# Side-chain substitutions in a nanobody against an *Ideonella* monooxygenase

The surface covered by the nanobody lay across the strands and neighbouring helices of the antibiotic biosynthesis monooxygenase from *Ideonella* sp. It was largely aliphatic and aromatic, with charged side chains among the strands. All structures and binding outcomes described here were computed, and no affinity measurement supports them.

Target sequence: MTPALEDVATTFPDDLAKAVFRVDKFIVPGPSLPAFFAKMHEIQQVVRQMPGCRRDLLLQQSGGAGEFNVVRIIEWASTEAVESAIATMQRRFKEEGFDPTAFFVQHLGAKTDFGLYRVA

Starting nanobody sequence: QVQLVETGGGLVQAGGSLRLSCAASGNISGIGTMGWFRQAPGKQRELVAAITRGGSTNYADSVKGRFTISRDNTKGSVYLQMNSLKPEDTAVYYCAAWDKYDIYNIPGYWGRGTQVTVSS

A model of the two together, with the target as the first chain:
């Protein structure tokens, strides 16, 4: 397949040393799951095209005792890539007339857990 | 992790004043914008006021001129001065904080809420 793949996630150790991971955990009530996933998939389509986005996974709990039933994991090439992506998403939401706070507050439980991580 | 704790709610007569306080603890260096939401019985949770680290404010139209938001970035605290209270201001008030790396532009952290009741 085509080898010129700057957009493809890499597993080389040096690339992982600079990588940062957003791990965002949500409690999404069952009735809200369809609307929540639909919106998140729209967001993922945009984010996956952004410079420095290597992977974007939206996970639904299938077992275990964890309290969060939805987890999103985004691997970014660098912190700078994350900062640039935030600016882009804010501009796009404003241009679309989308109020993410109103939407997500309606569909989320009482608790979220957002974090930025590096490979240890 | 960030934890938010509200104080200052209570019962007040119409025309009165209350001051809400919210203290953040944990990794407060990762907090960007802070704000207040409210939820009256049977209604959706709505933004009341928000303030950026730089001091820029945003208010719901229904509270402009009556409520003032302020913050102390060093303490990770946010305050809501509520003057000229009306019965329609009765709600549970929630402190909220946006993670500064939040790509969704939604609050990542919420307090448990404090009840404000305005009697006529």

Residues are numbered sequentially along each chain, without antibody-specific numbering. The nanobody engaged the target mainly through its CDR3 loop, assisted by framework residues F37, R45 and W110. Each variant was compared with the parent sequence, meaning the best design up to that point.

## 1. I103L and I106F

Together, the CDR3 substitutions I103L and I106F were predicted to be highly advantageous. Leucine kept isoleucine's packing against target W76, A85 and I86, although it lost M89. The larger phenylalanine retained target F104 and also reached L108, while binder N105 lost its backbone hydrogen bond to target T101. Better filling of the hydrophobic surface was a plausible cause, but the substitutions' shares could not be separated. This variant became the parent sequence.

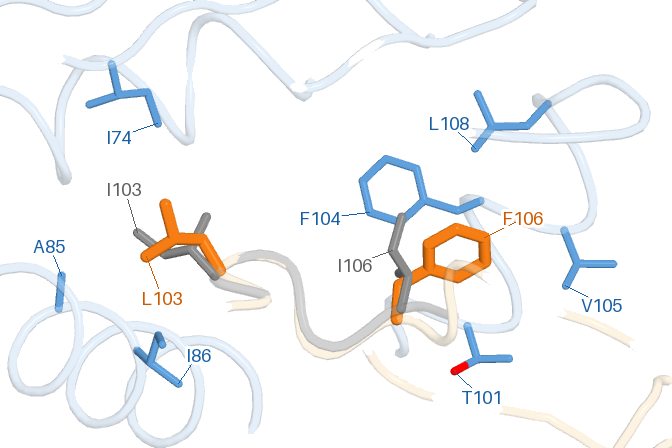
I103L and I106F near target A85, I86, F104 and L108, with old side chains gray, new ones orange and target residues blue. Throughout, dashed lines are the polar contacts of just the one model drawn; some don't hold up in repeat predictions, and the text doesn't count them.

## 2. L103N

L103N was predicted to be severely damaging. Leucine had rested against target W76, A85 and I86, whereas the variant could not be placed reliably. Asparagine is similar in size, but its amide needs hydrogen-bond partners that this nonpolar patch probably could not supply.

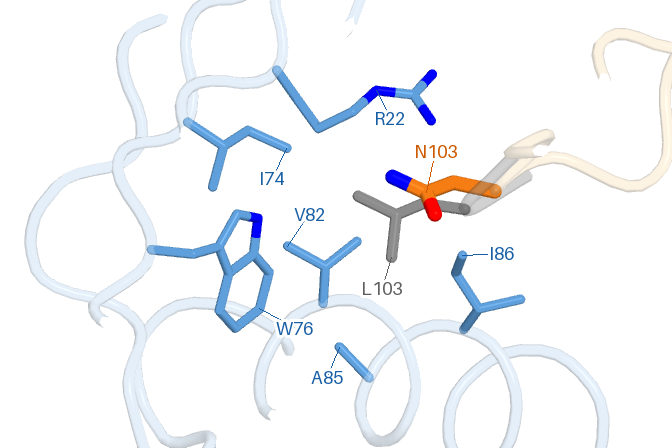
L103N beside target W76, A85 and I86.

## 3. L103I and G108S

Combining L103I with G108S proved very damaging in the prediction. Isoleucine held target A85 and I86 but lost W76. Serine preserved glycine's backbone hydrogen bond to target T112 and added contact with F114, while binder N105 left target Q90. Either isoleucine's earlier branching or serine's reduced backbone freedom could have been responsible.

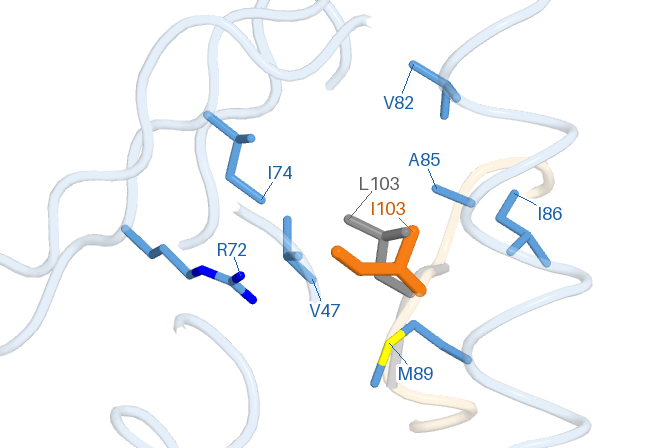
L103I near target I74, A85, I86 and M89.

## 4. F106V

A strongly damaging effect was predicted for F106V. Valine still touched target F104 but exchanged L108 for F114, and binder P107 lost target T101. The small side chain probably could not fill the ring's space, allowing the loop to settle differently.

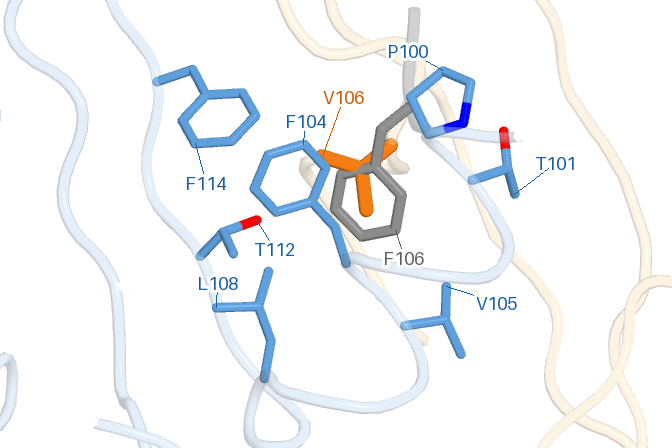
F106V among target F104, L108 and F114.

## 5. D102E

D102E, which lengthened an acidic CDR3 side chain, was predicted to be damaging. Aspartate had only grazed target R22, I86 and F114. Glutamate packed against F114 without forming a salt bridge to R22. These contacts did not explain the decline.

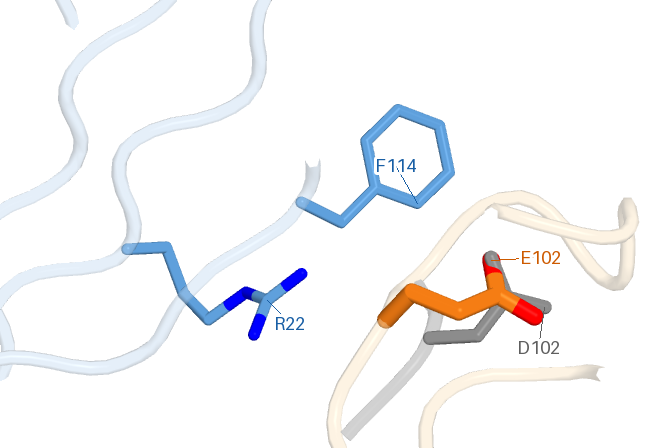
D102E near target R22 and F114.

## 6. P107S

The prediction for P107S was markedly damaging. Proline had packed against target T101, and with serine no dependable binding arrangement emerged. Because the proline ring restricts the backbone, its removal may have loosened CDR3 as well as costing a nonpolar contact.

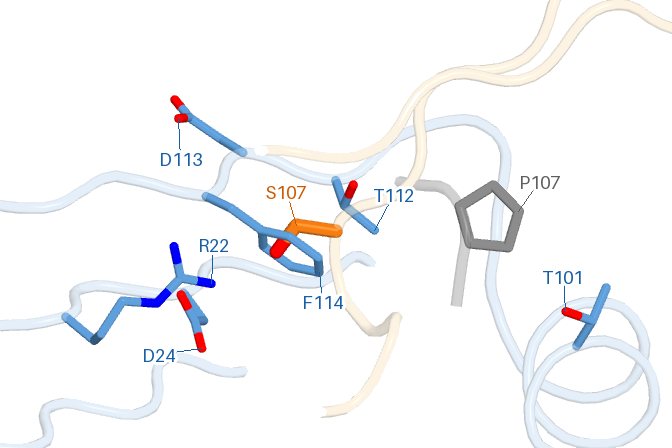
P107S, superposed on the parent's pose, near target T101, T112 and F114.

## 7. D99Y and Y109N

Introduced together, D99Y and Y109N were predicted to be damaging. Aspartate had formed a salt bridge with target R22 and packed on F114, while binder Y109 had only brushed target T112 and F114. Neither replacement made a steady contact. A new hydrogen bond from framework R45 to the backbone of target A110 evidently did not compensate. Loss of the salt bridge was the likelier cause, although it was not isolated.

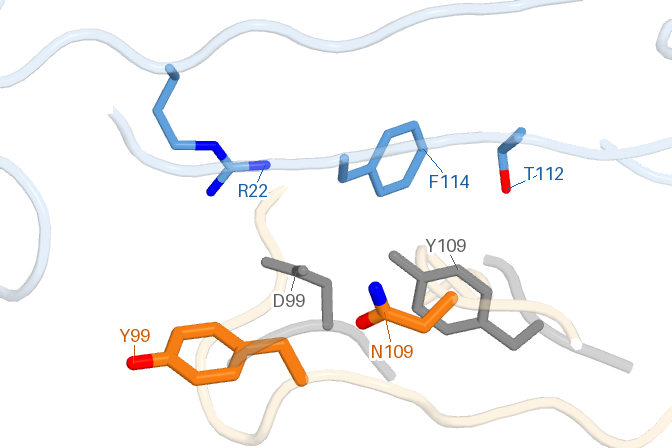
D99Y and Y109N beside target R22, T112 and F114.

## 8. D102V and P107H

The pairing of D102V with P107H was computed to be severely damaging. Aspartate had lain at the fringe of the interface and proline against target T101, but the variant had no credible pose. The similar result with P107S cast suspicion on losing proline, without excluding a contribution from valine.

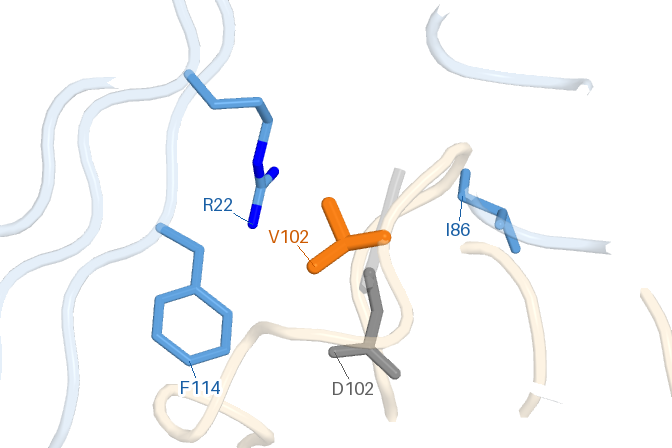
D102V, superposed on the parent's pose, near target R22, I86 and F114.

## 9. Y104H

Y104H was predicted to be damaging. Tyrosine had hydrogen-bonded to target D24 and R72 while packing against D24, F26, M40, F104 and F114. Histidine kept the R72 bond but lost the D24 bond and the contacts with F26 and F114. Binder D102 gained a salt bridge to target R22, though close to the like-charged D24. The shorter ring apparently could not span the pocket's polar and aromatic parts.

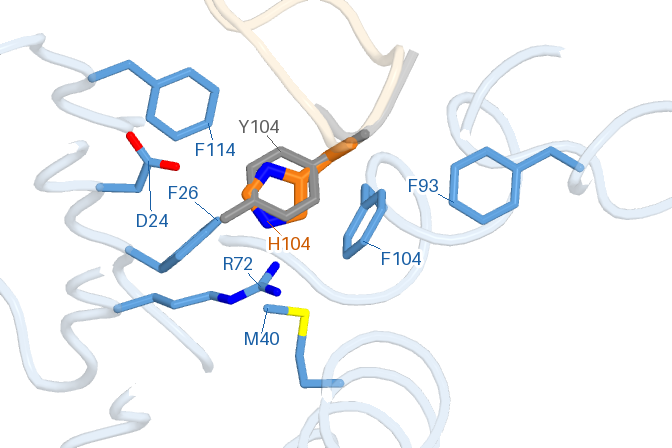
Y104H among target D24, F26, M40, R72 and F114.

## 10. F106L

With F106L, the predicted effect was strongly damaging. Leucine retained target F104 and L108 and added F114, so its own partners did not explain the result. Elsewhere, binder D99 lost target F114, Y101 lost target R22, and N105 left target Q90 while regaining its backbone bond to T101. Valine had caused similar shifts, suggesting that the aromatic ring helped position the whole loop.

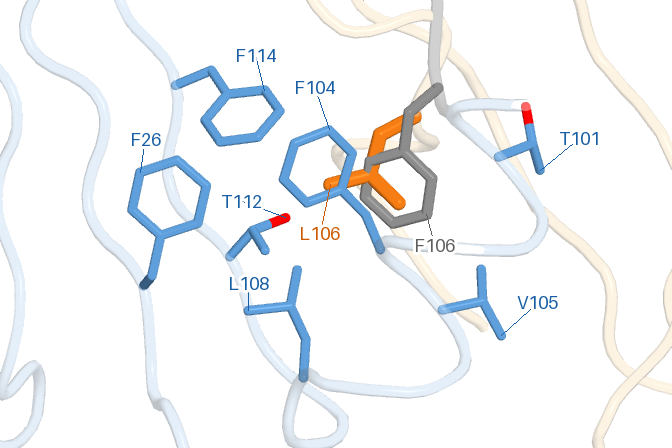
F106L beside target F104, L108 and F114.

## 11. N105D

N105D was predicted to be advantageous. Asparagine had packed against target Q90 and P100; aspartate kept Q90 and exchanged P100 for F93. The substitution added negative charge with little change in size, but no salt bridge appeared, so a better seat against the target helix was only a tentative explanation. This variant became the parent sequence, retaining L103 and F106.

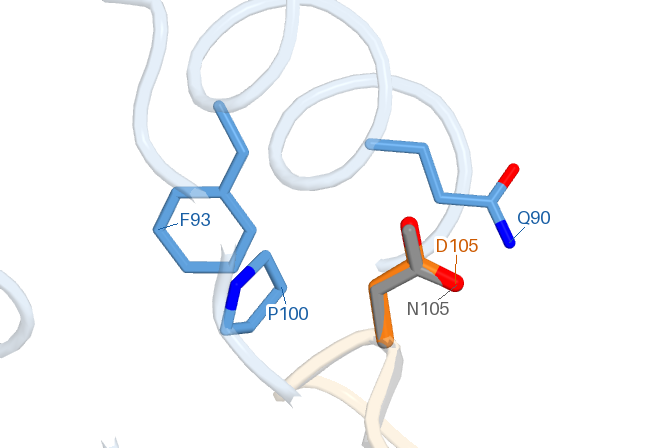
N105D near target Q90, F93 and P100.

## 12. L103F and F106K

L103F together with F106K gave a severely damaging prediction. In the parent, leucine met target W76, A85 and I86, and phenylalanine met target P100, T101, F104, L108 and F114. The variant could not be positioned with confidence. Crowding at binder position 103, a charge among nonpolar neighbours at 106, or both could have been at fault.

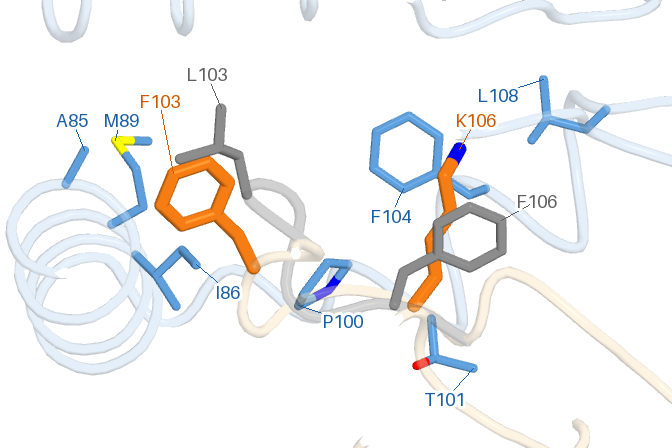
L103F and F106K, superposed on the parent's pose, near target A85, I86, F104 and L108.

## 13. Y104F and G108P

Jointly, Y104F and G108P were predicted to be highly damaging, and no reliable complex was obtained. Phenylalanine lacks the hydroxyl suited to bonding with target D24 and R72. Proline constrains the backbone and has no amide hydrogen, which could have disrupted the bond glycine made to target T112. The two effects could not be distinguished.

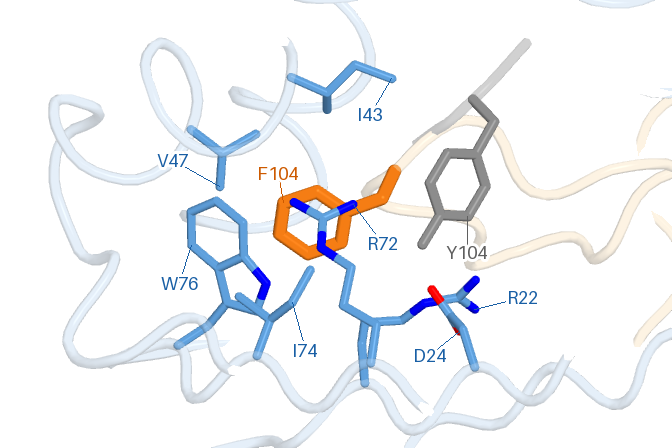
Y104F, superposed on the parent's pose, near target D24, R72 and I74.

## 14. L103V

Shortening the side chain through L103V was predicted to be damaging. Valine kept target I86 but lost W76 and A85, while binder Y104 gained packing against target R72. Hydrophobic character alone therefore seemed insufficient, and leucine's reach probably mattered too.

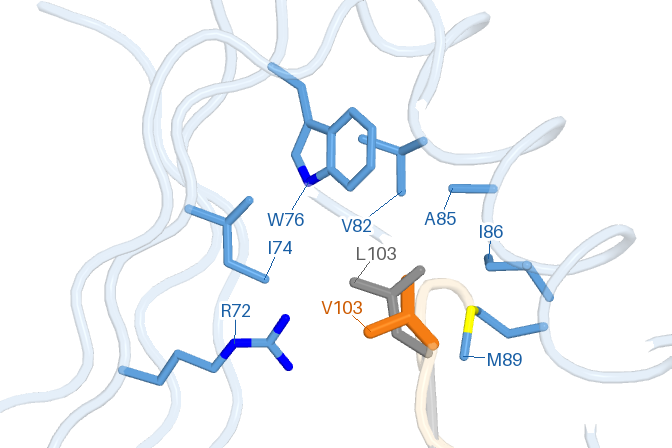
L103V beside target W76, A85 and I86.

## 15. D105P

For D105P, the computed outcome was severely damaging. Aspartate had lain against target Q90 and F93, whereas the proline variant lacked a trustworthy pose. Besides removing the carboxylate, proline may have imposed an unsuitable backbone shape between binder Y104 and F106.

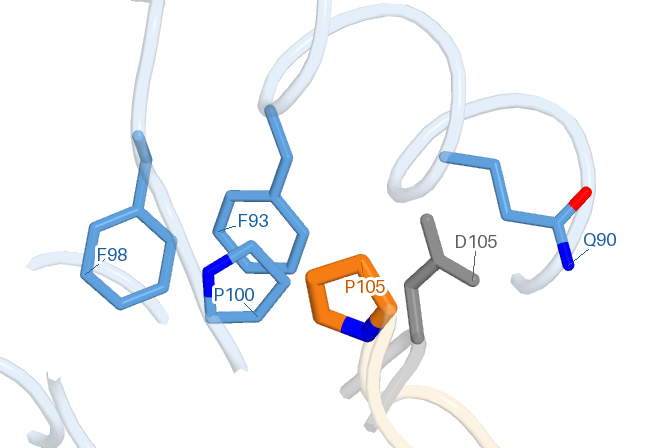
D105P near target Q90, F93 and P100.

## 16. D105E

D105E preserved the charge but was predicted to be strongly damaging. Glutamate left target Q90 and F93 for P100 and formed a backbone hydrogen bond to T101. Binder L103 also lost target W76, and P107 lost target T101. The extra methylene apparently displaced the loop, suggesting that charge was not enough without a short side chain.

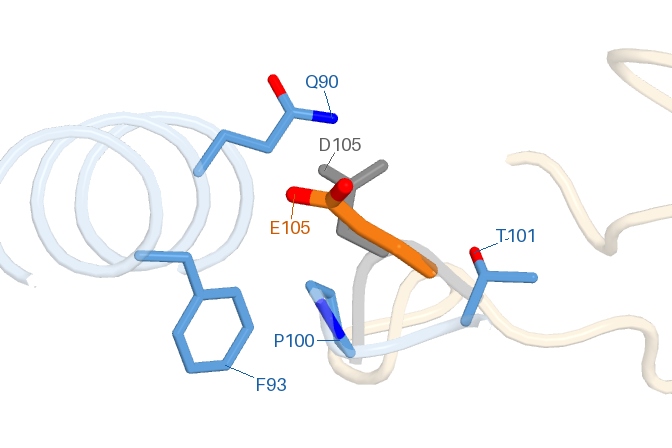
D105E among target Q90, F93, P100 and T101.

## 17. Y104I

A damaging effect was predicted for Y104I. Isoleucine maintained packing against target F26, M40 and F104, but lost F114 and could not reproduce the hydrogen bonds to D24 and R72. Binder D105 also left target Q90 and F93. Like histidine, isoleucine seemed to satisfy only part of the pocket.

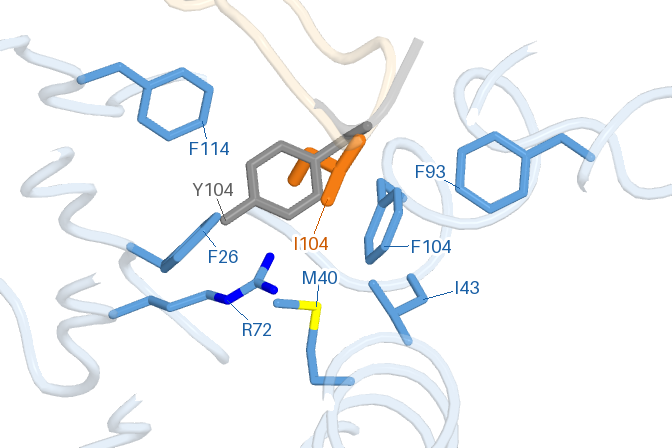
Y104I among target F26, M40, R72 and F104.

## 18. D102V

On its own, D102V was predicted to be tolerated, with essentially no change, and the parent sequence was kept. Valine replaced aspartate's glancing contacts with packing on target F114, and binder Y104 gained packing on target R72. The aspartate thus appeared dispensable. This pointed to P107H as the main problem in variant 8, although the parents differed at position 105.

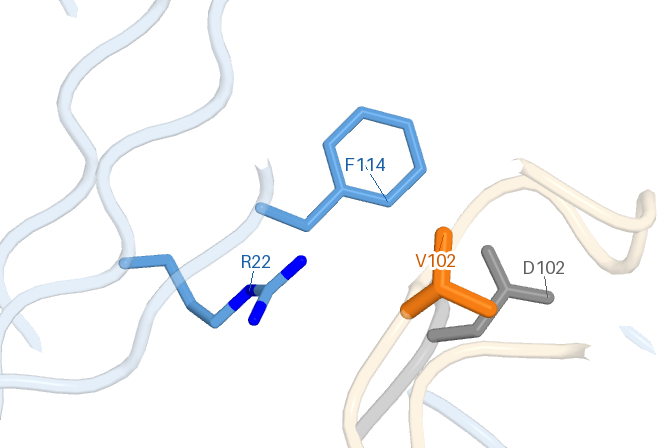
D102V beside target R22 and F114.

## 19. L103G

L103G was predicted to be profoundly damaging. Glycine left no side chain to cover target W76, A85 and I86, and no convincing pose was found. Lost hydrophobic packing and added loop flexibility were both plausible causes.

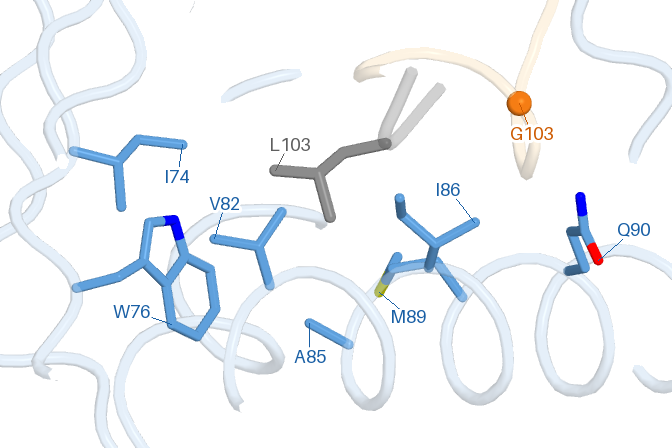
L103G, superposed on the parent's pose, near target W76, A85 and I86.

## The final design and the preferences of the target

Variant 11, carrying I103L, N105D and I106F, was the best design overall. It was predicted to be a large improvement on the starting nanobody, although confidence in its modelled interface was only moderate.

Final nanobody sequence: QVQLVETGGGLVQAGGSLRLSCAASGNISGIGTMGWFRQAPGKQRELVAAITRGGSTNYADSVKGRFTISRDNTKGSVYLQMNSLKPEDTAVYYCAAWDKYDLYDFPGYWGRGTQVTVSS

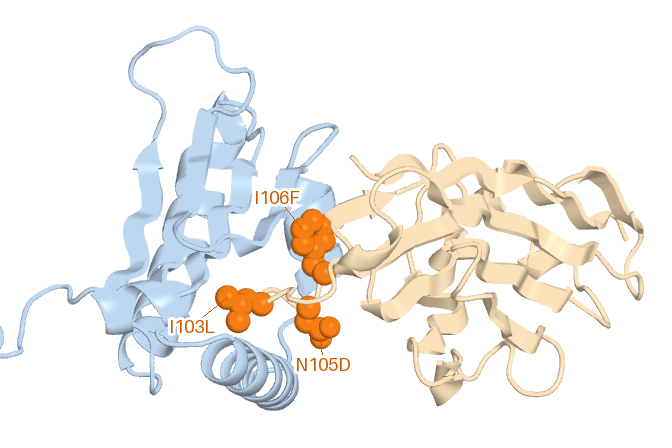
The final complex, with the target pale blue, the nanobody pale orange and side chains that differ from the start as orange spheres.

The predictions favored an interface carried by binder positions 103 to 107. Position 103 suited leucine, a hydrophobic side chain long enough to cover target W76, A85 and I86. Position 104 suited tyrosine, which combined packing against target F26, M40, F104 and F114 with hydrogen bonds to D24 and R72. A short aspartate was preferred at 105, against target Q90 and F93, followed by phenylalanine at 106, against target F104 and L108, and proline at 107, against target T101.

Around this core, the modelled binder paired D99 with target R22 and bonded the G108 backbone to target T112. Both positions were changed only alongside others, so the case for keeping them was less direct. Binder Y101, F37 and W110 added packing but were never varied, and the peripheral position 102 accepted valine but not glutamate.

The predictions argued against polar or smaller residues at 103, histidine or isoleucine at 104, glutamate or proline at 105, aliphatic residues at 106 and removal of proline at 107. They also gave no reason to seek the backbone hydrogen bond from position 105 to target T101, which recurred in poorer variants, often as contact with target Q90 was lost.